An antibody Fv against a bacterial FeoA-like protein

The starting design is an antibody Fv that lies across a strand and two helices of its target, a bacterial ferrous iron transporter FeoA-like domain-containing protein. All structures and binding effects here are model predictions, and experiments might show otherwise.

Target: MIPLSMVEKGKKVKVLRFRGGKGLEARLQNLGIMQGAVLTVINNSGGPVIVSRDNSRIVLGKGISHKVIVEYI

Starting design: VH: EVQLVQSGAEVKKPGESLKISCKGSGYTFTSHFIGWVRQMPGKGLEWMGFIDPGVSFTNYAPSFQGQVTISADKSISTAYLQWSSLKASDTAMYYCARLEDNDFGMYLASWGQGTLVTVSS VL: DIQMTQSPSSLSASVGDRVTITCRASQSVDDYLAWYQQKPGKAPKLLIYAADKLQSGVPSRFSGSGSGTDFTLTISSLQPEDFATYYCQQNLLQVYTFGQGTKVEIK

Predicted structure:
């Protein structure tokens, strides 16, 4: 398992857990980013990570993307 | 030194189009997002949205979705804010700002000088 | 959509006073909160990021505190150049909402 911040462009991952605060977790869940969610990394150039989930694109800042723990699928 | 230089003040009539610019210098333009902030006369700051100029990805605050277009031309290190048909209610000061992004979150450390847009008949 | 409410809307204080401005979020923003100062006719200037971290070049009389929903900006000894409007902003995720502002008048 690895932080989302380490996932390269084009890969698919499944969300395992969060290492952030309750406010961040609640906000991510409202966007559909929760345990078991499948994300595709659209862009990761070492800064913010852009992910796709169900045809929606979501930007996660560098600090936040480090706190989302995922596994490759 | 990071600088954001905005285009000059505009006086327009309702229904006209407008594109204002924000040119970044002193850093690699595609390394940071550019955000836009509106301030109507005598009012507070309003978040409009941002662009990742590296891949032309945009995100808008709900009240601005479909009302403006945020774009960038990375070849000239410039972000844009654009209206296809201005309204009198678009009269405001418009700021661009560079988003810092690190382990402490995102925040606006570098700001342009602002562009005053006046829309009146 | 996370709403940010500042209190008070305006205040008047004397040079040397301790000034406290509060900001309340409608839901937790953890420590993803910034404070800005705006003087008339000027662009905003970042004072505090991550709720309590002082931006480089900002005088140490400015400090921030709080987490979750309740945040405070403190000016320990008000100076004449501190006449300005102060804004909090949450920057948790994607849509970065500002508070309505607090105008500080010297006198």
């Amino acid at each position: 398992m690895i932080p989302l911040s380490m996932v390269e462009k084009g890969k698919k991952v499944k969300v395992l857990r969060f290492r952030g605060g309750k406010g961040l977790e609640a906000r991510l869940q409202n966007l559909g980013i929760m345990q078991g969610a499948v994300l595709t990394v659209i862009n990761n150039s070492g800064g913010p990570v852009i992910v796709s989930r169900d045809n929606s694109r979501i930007v996660l800042g560098k600090g936040i993307s480090h706190k989302v723990i995922v596994e490759y699928i | 030194e990071v600088q954001l230089v905005q285009s000059g003040a505009e006086v327009k009539k309702p229904g006209e189009s407008l594109k204002i610019s924000c040119k970044g210098s002193g850093y690699t333009f595609t390394s940071h997002f550019i955000g836009w902030v509106r301030q109507m006369p005598g009012k507070g700051l309003e978040w409009m949205g941002f662009i990742d100029p590296g891949v032309s990805f945009t995100n808008y605050a709900p009240s601005f979705q479909g009302q403006v277009t945020i774009s960038a031309d990375k070849s000239i290190s410039t972000a844009y804010l654009q209206w296809s048909s201005l309204k009198a209610s678009d009269t405001a000061m418009y700021y661009c700002a560079r988003l810092e992004d690190n382990d402490f979150g995102m925040y606006l450390a570098s700001w342009g000088q602002g562009t005053l847009v006046t829309v009146s008949s | 959509d996370i709403q940010m409410t500042q209190s008070p809307s305006s205040l008047s204080a004397s040079v040397g006073d301790r000034v406290t401005i509060t900001c309340r979020a409608s839901q937790s923003v953890d420590d993803y909160l910034a404070w800005y100062q705006q003087k008339p006719g000027k662009a905003p200037k970042l004072l505090i990021y991550a709720a309590d971290k002082l931006q480089s070049g900002v005088p140490s009389r400015f400090s921030g505190s709080g987490s979750g929903t309740d945040f405070t900006l403190t000016i320990s000894s008000l100076q004449p150049e501190d006449f300005a409007t102060y804004y909090c902003q949450q920057n948790l995720l994607q849509v970065y909402t500002f508070g309505q502002g607090t105008k500080v008048e010297i006198k």

Numbering is sequential along each chain. Heavy-chain F33, F50 and F57 gather around target V59, and heavy-chain D101 hydrogen-bonds to the backbone of target K62. Light-chain D30, Y32, L92 and L93 meet the helices, while light-chain Q94 bonds to the backbone of target V59. This design begins as the current lead.

Is the candidate with heavy-chain F57->A and light-chain S28->Y/L93->Q predicted to bind better than the current lead, worse, or the same?

Prediction: Far worse. No reliable pose emerges. F57 had covered target I50, R57 and V59, and L93 target R27, L28 and L31, so shrinking one and making the other polar plausibly weakens two hydrophobic contacts. S28 had only grazed target G23.

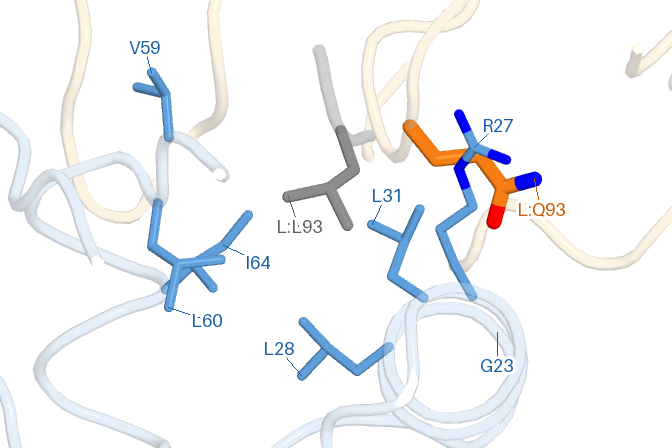
Light-chain L93->Q overlaid on the earlier pose near target R27, L28 and L31, with the old side chain gray, the new orange and the target's residues blue. Here and below, any dashes link polar atoms that lie close in one sampled model; the text goes by what most predictions agree on, which may be fewer bonds.

Is heavy-chain G54->H with light-chain L93->I expected to be a stronger binder?

Prediction: Yes, stronger, and it becomes the current lead. In CDR-L3, isoleucine keeps leucine's contacts and adds target L24, L60 and I64, suggesting that its branching suits this nonpolar patch. In CDR-H2, histidine bonds to target S45, where glycine had no steady contact. Heavy-chain D103 also gains a bond to target H66. Either substitution could be responsible.

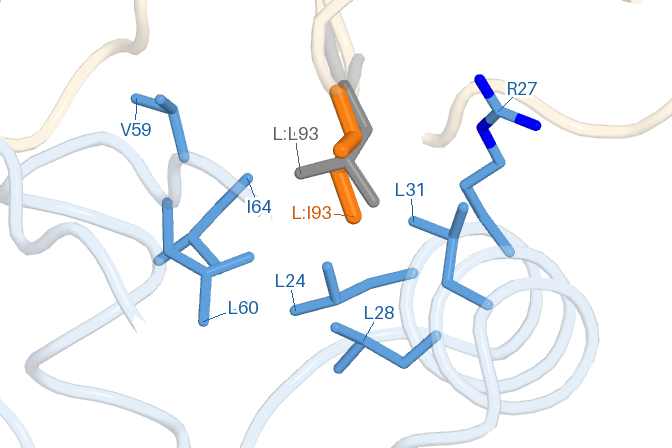
Light-chain L93->I among target L24, R27, L28, L31, L60 and I64.

In modelled binding, is heavy-chain N102->Y with light-chain D30->S an improvement or a regression?

Prediction: Neither; it performs on par, and the lead stays. Position 102 loses its backbone bond to target G63, and position 30 trades bonds to the backbone of target G23 and L24 for contact with target N30. The pose changes, so this does not show that the old bonds are dispensable.

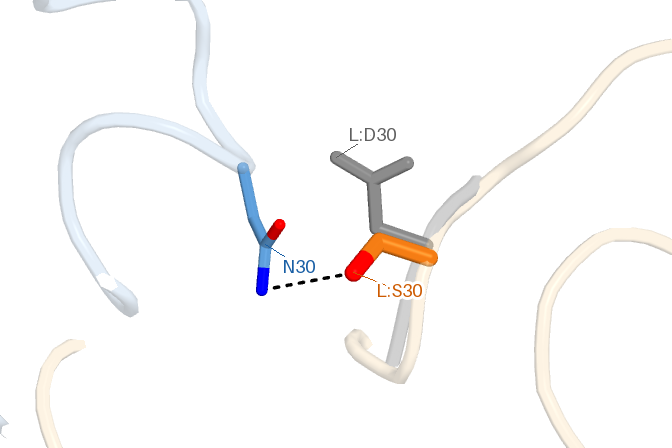
Light-chain D30->S beside target N30, with the old binder overlaid on the new pose.

Is light-chain L92->Y/I93->V predicted to be better, worse, or the same?

Prediction: Far worse, with no dependable pose. Tyrosine may crowd the helix where L92 rested on target L24 and R27, while the shorter valine may underfill the patch that I93 occupied.

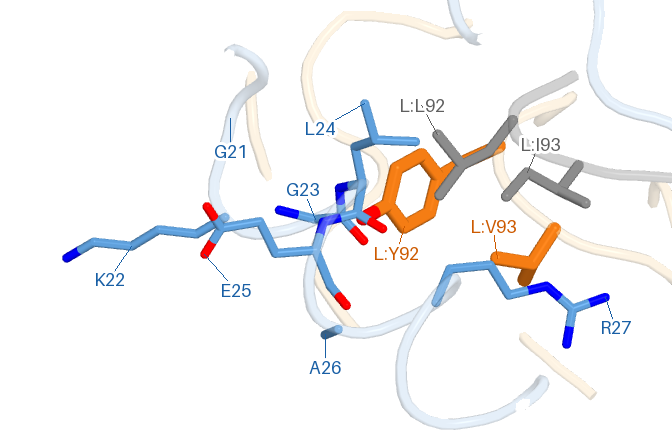
Light-chain L92->Y/I93->V overlaid on the earlier pose beside target G23, L24 and R27.

Is heavy-chain F33->P with light-chain Y32->F/L92->S expected to bind more strongly?

Prediction: No, far more weakly. Proline only brushes target G47 and P48, where F33 covered target P48 and V59. F32 still meets target I64 but lacks the hydroxyl to bond to target K67. S92 bonds to target R27 but leaves target L24. New contacts elsewhere apparently cannot offset these losses.

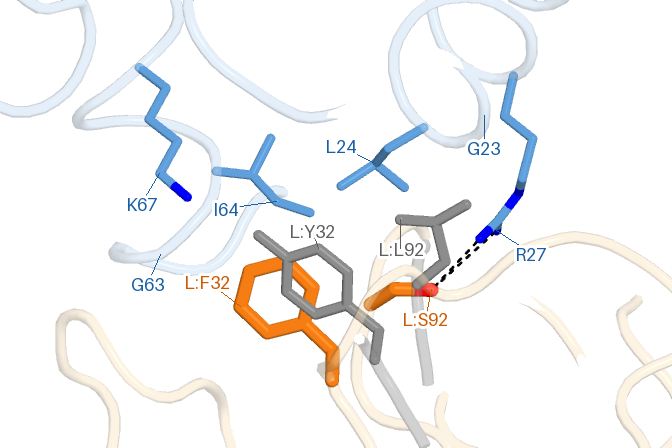
Light-chain Y32->F/L92->S near target L24, R27, I64 and K67.

Is heavy-chain V55->I/D101->E/D103->Y/M106->Q a predicted improvement or regression?

Prediction: A large regression, leaving the pose uncertain. V55 had touched target N43, and M106 target P48. In CDR-H3, the longer glutamate may miss the bond D101 made to the backbone of target K62, and tyrosine may disrupt the bond from D103 to target H66. The four effects cannot be separated.

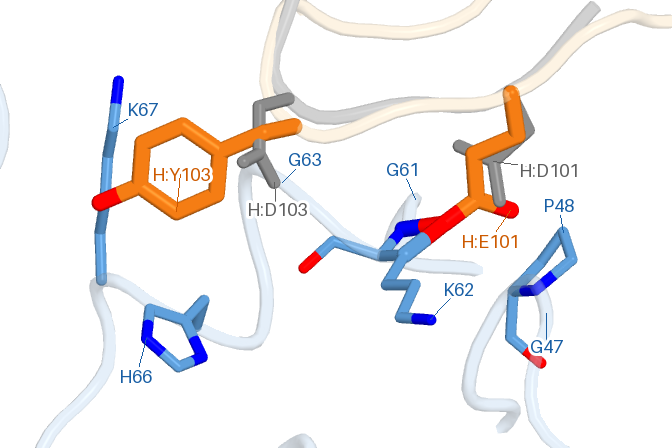
Heavy-chain D101->E/D103->Y near target G61, K62 and H66.

Does light-chain I93->Y/Q94->F come out better, worse, or the same in the modelling?

Prediction: Far worse, and no convincing pose is found. Tyrosine may be too large for the site I93 filled between the helices, and phenylalanine's side chain cannot replace glutamine's hydrogen bond to the backbone of target V59.

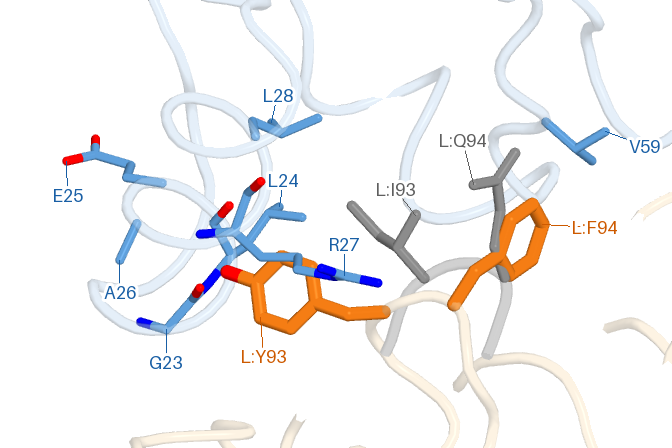
Light-chain I93->Y/Q94->F overlaid on the earlier pose near target L24, R27, L28 and V59.

Is heavy-chain D52->Y/V55->I with light-chain Y96->F predicted to be a stronger binder?

Prediction: Yes, stronger, and all three substitutions enter the current lead. D52 had scarcely reached the target, whereas tyrosine lies against target P48 and I50. I55 keeps target N43 and adds target I50. Fuller coverage of this nonpolar surface probably helps, although heavy-chain M106 leaves target P48. Light-chain position 96 has no steady contact either way.

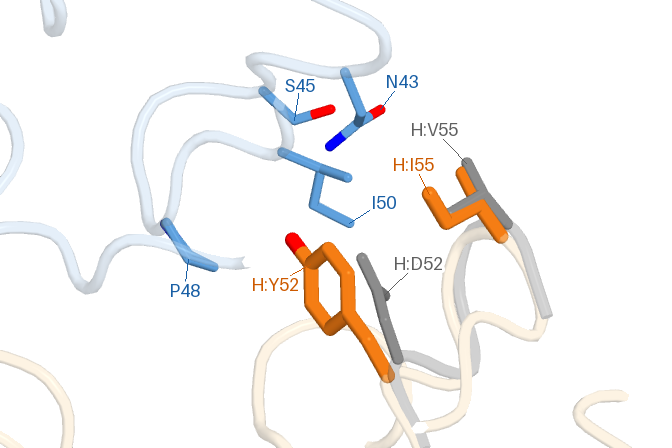
Heavy-chain D52->Y/V55->I beside target N43, S45, P48 and I50.

In computed binding, is heavy-chain T28->S/H32->Y an improvement or a regression?

Prediction: Neither, and it is not kept. These CDR-H1 positions make no steady contact before or after, which fits the unchanged result.

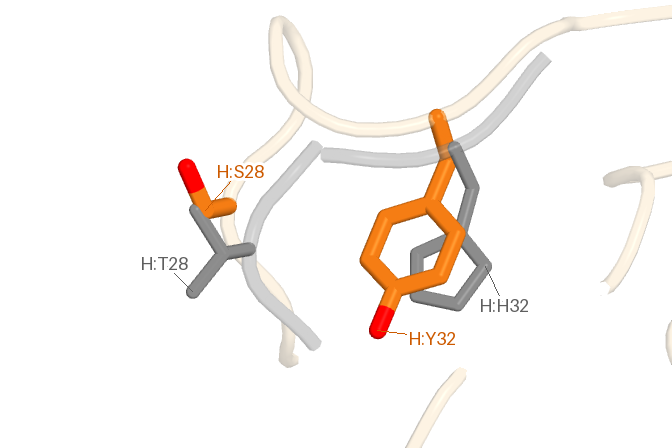
Heavy-chain T28->S/H32->Y, with no target residue near enough to draw.

Is heavy-chain D101->F with light-chain D30->Y/L92->Y predicted to be better, worse, or the same?

Prediction: Far worse, without a trustworthy pose. Both aspartates had bonded to target backbone, D101 at K62 and D30 at G23 and L24. Bulky rings may fit poorly so close to the main chain, and Y92 may again crowd the helix.

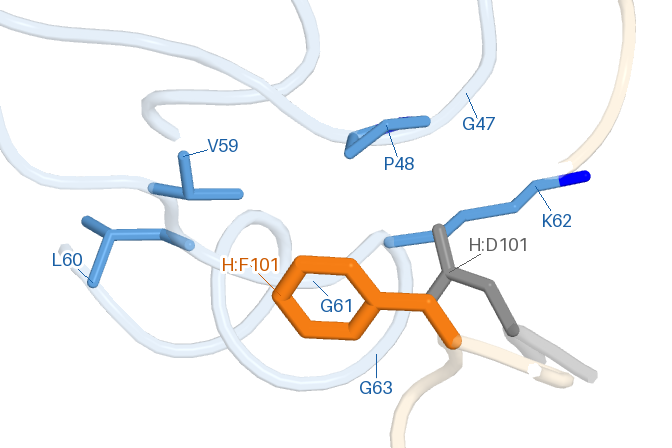
Heavy-chain D101->F overlaid on the earlier pose near target P48, G61 and K62.

Is heavy-chain F33->Y with light-chain Q94->M/V95->D expected to be a stronger binder?

Prediction: No, weaker. D95 forms a salt bridge with target R27, which valine only grazed. However, M94 gives up target I58 and the backbone bond to target V59 for contact with target L60. Heavy-chain Y33 and F50 also lose target V59. The looser hold on this strand seems to outweigh the new charge pair.

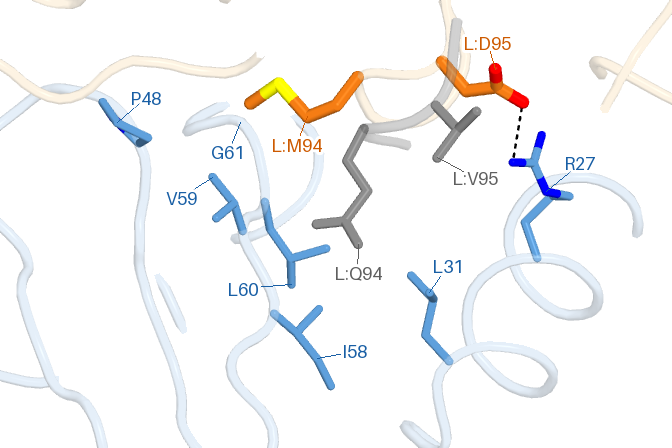
Light-chain Q94->M/V95->D near target R27, I58, V59 and L60.

Is heavy-chain T28->S/F33->L/F57->L with light-chain D31->G a predicted improvement or regression?

Prediction: An improvement, and it becomes the current lead. L33 keeps target P48, and L57 keeps target I50 and R57, but both lose target V59, and heavy-chain I55 loses target I50. The other two substitutions sit at positions without steady contact. The contacts do not explain this gain.

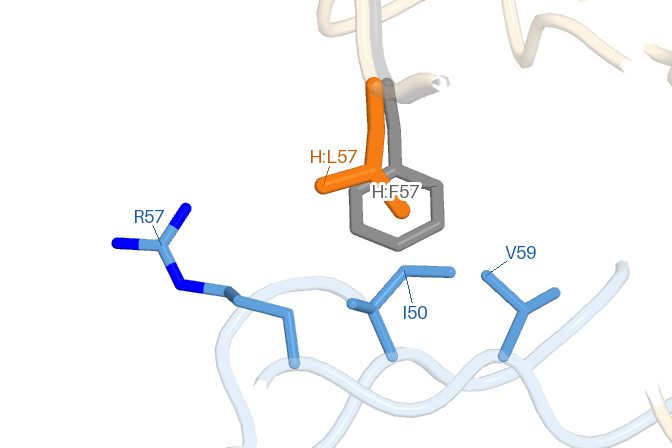
Heavy-chain F57->L beside target I50, R57 and V59.

Is light-chain L92->F/Q94->F modelled as better, worse, or the same?

Prediction: Far worse. F92 adds target G23 to leucine's contacts, but neighbouring light-chain I93 loses target L24 and L60. F94 touches target V59 without bonding to its backbone. The rings may prevent CDR-L3 from seating fully.

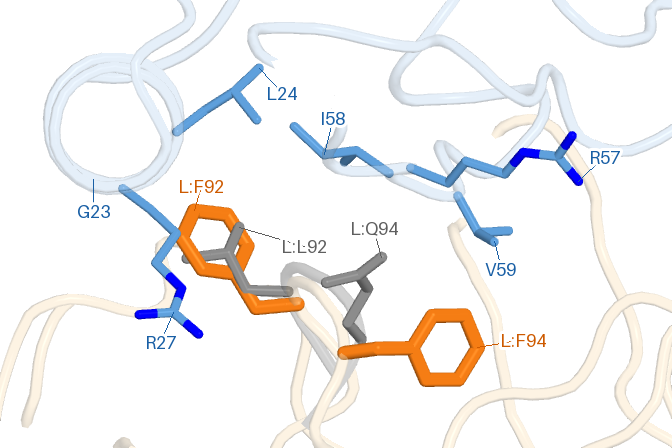
Light-chain L92->F/Q94->F near target G23, L24, R27 and V59.

Is heavy-chain H54->E with light-chain L92->F expected to bind more strongly?

Prediction: No, more weakly. Glutamate loses histidine's bond to target S45. F92 adds target G23 and I64, yet light-chain I93 again loses target L24, hinting that the ring competes with its neighbour. The milder decline with light-chain Q94 intact suggests that glutamine matters, though the candidates also differ at heavy-chain position 54.

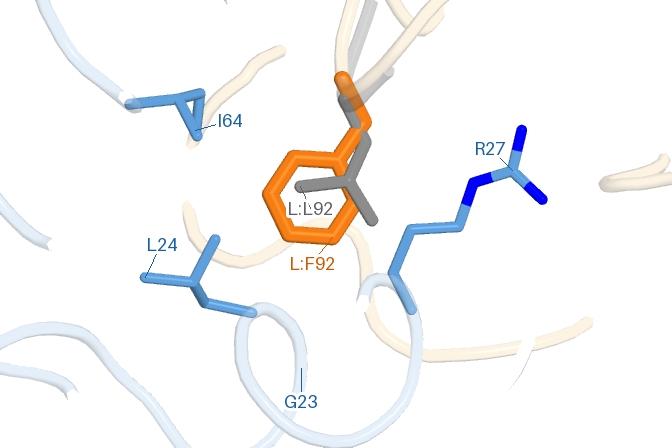
Light-chain L92->F against target G23, L24, R27 and I64.

In predicted binding, is heavy-chain L33->Y with light-chain D30->H/Y32->W an improvement or a regression?

Prediction: A large regression, in a different pose. Y33 retains target P48. H30 leaves the backbone of target G21, G23 and L24 for that of target N30, while W32 gains target R27 and L31 but loses the bond to target K67. The larger CDR-L1 side chains may force a poorer fit.

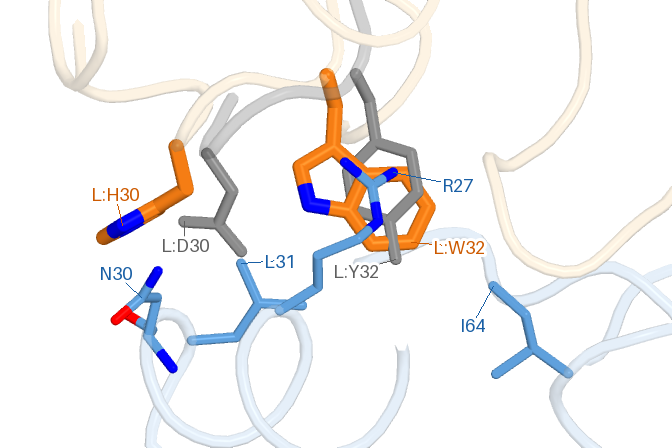
Light-chain D30->H/Y32->W near target R27, N30, L31 and I64, with the old binder overlaid on the new pose.

Is heavy-chain D101->N/D103->W predicted to be better, worse, or the same?

Prediction: About the same, so the lead stays. Asparagine preserves the bond to the backbone of target K62, suggesting that size and hydrogen bonding matter more here than charge. Tryptophan rests against target H66, where aspartate had bonded to it.

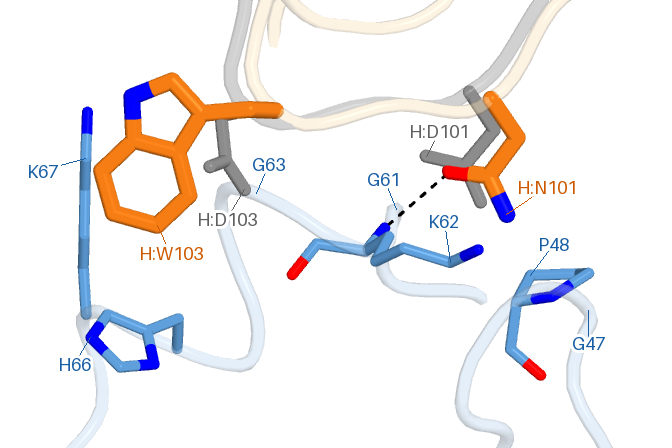
Heavy-chain D101->N/D103->W near target G61, K62 and H66.

Is heavy-chain S31->Y/L57->W/N102->D with light-chain Y32->Q expected to be a stronger binder?

Prediction: No, weaker. W57 extends leucine's contacts to target I58 and V59, while position 31 stays marginal. However, D102 loses the backbone bond to target G63, and Q32 gives up target I64 and K67. These losses may outweigh the broader packing.

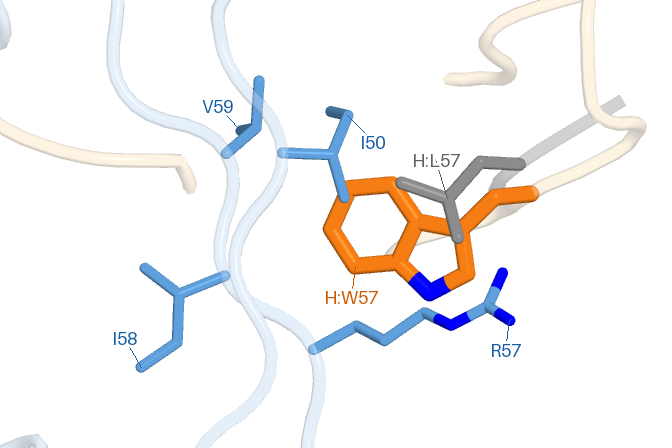
Heavy-chain L57->W against target I50, R57, I58 and V59.

Is heavy-chain Y52->K/L57->N with light-chain Y32->F/L92->N a predicted improvement or regression?

Prediction: A large regression, with no settled pose. Polar residues replace the side chains that covered target P48, I50 and L24, and F32 cannot bond to target K67. Losing hydrophobic packing on both chains is a likely cause.

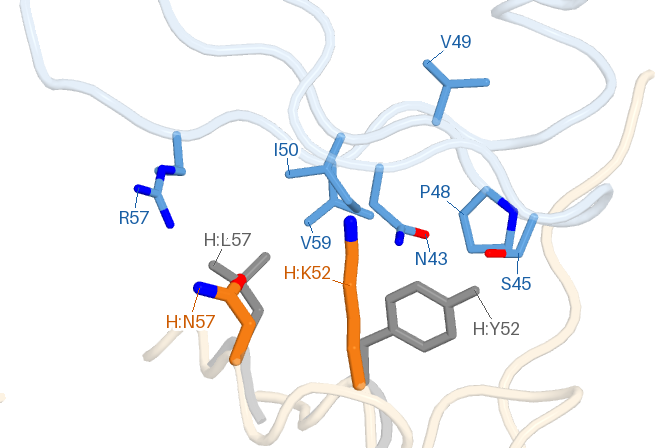
Heavy-chain Y52->K/L57->N overlaid on the earlier pose near target P48, I50 and R57.

The best design carries heavy-chain T28->S/F33->L/D52->Y/G54->H/V55->I/F57->L and light-chain D31->G/L93->I/Y96->F. It is predicted to bind far better than the start, with a confidently modelled interface.

Final design: VH: EVQLVQSGAEVKKPGESLKISCKGSGYSFTSHLIGWVRQMPGKGLEWMGFIYPHISLTNYAPSFQGQVTISADKSISTAYLQWSSLKASDTAMYYCARLEDNDFGMYLASWGQGTLVTVSS VL: DIQMTQSPSSLSASVGDRVTITCRASQSVDGYLAWYQQKPGKAPKLLIYAADKLQSGVPSRFSGSGSGTDFTLTISSLQPEDFATYYCQQNLIQVFTFGQGTKVEIK

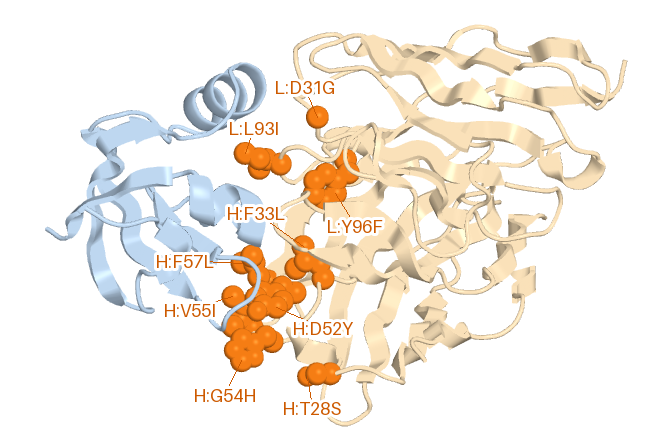
The whole final complex, with the target pale blue, the binder pale orange and side chains that differ from the start as orange spheres.

Because substitutions always come in groups, preferences at single positions are inferences. At the target's helices, the predictions favor medium-sized aliphatic side chains: light-chain I93 among target L24, L28, L31, L60 and I64, with light-chain L92 beside it. Around target P48, I50 and V59, they favor hydrophobic cover from heavy-chain L33, F50, Y52 and L57, with heavy-chain I55 on target N43.

They also favor a rim of hydrogen bonds. Light-chain D30, light-chain Q94 and heavy-chain D101 (or asparagine) reach the target's backbone, while light-chain Y32 and heavy-chain H54 reach target K67 and S45. The changes to avoid are aromatic rings at light-chain positions 30 and 92 to 94, polar replacements for the packing residues, and loss of light-chain Y32, even when they bring new contacts.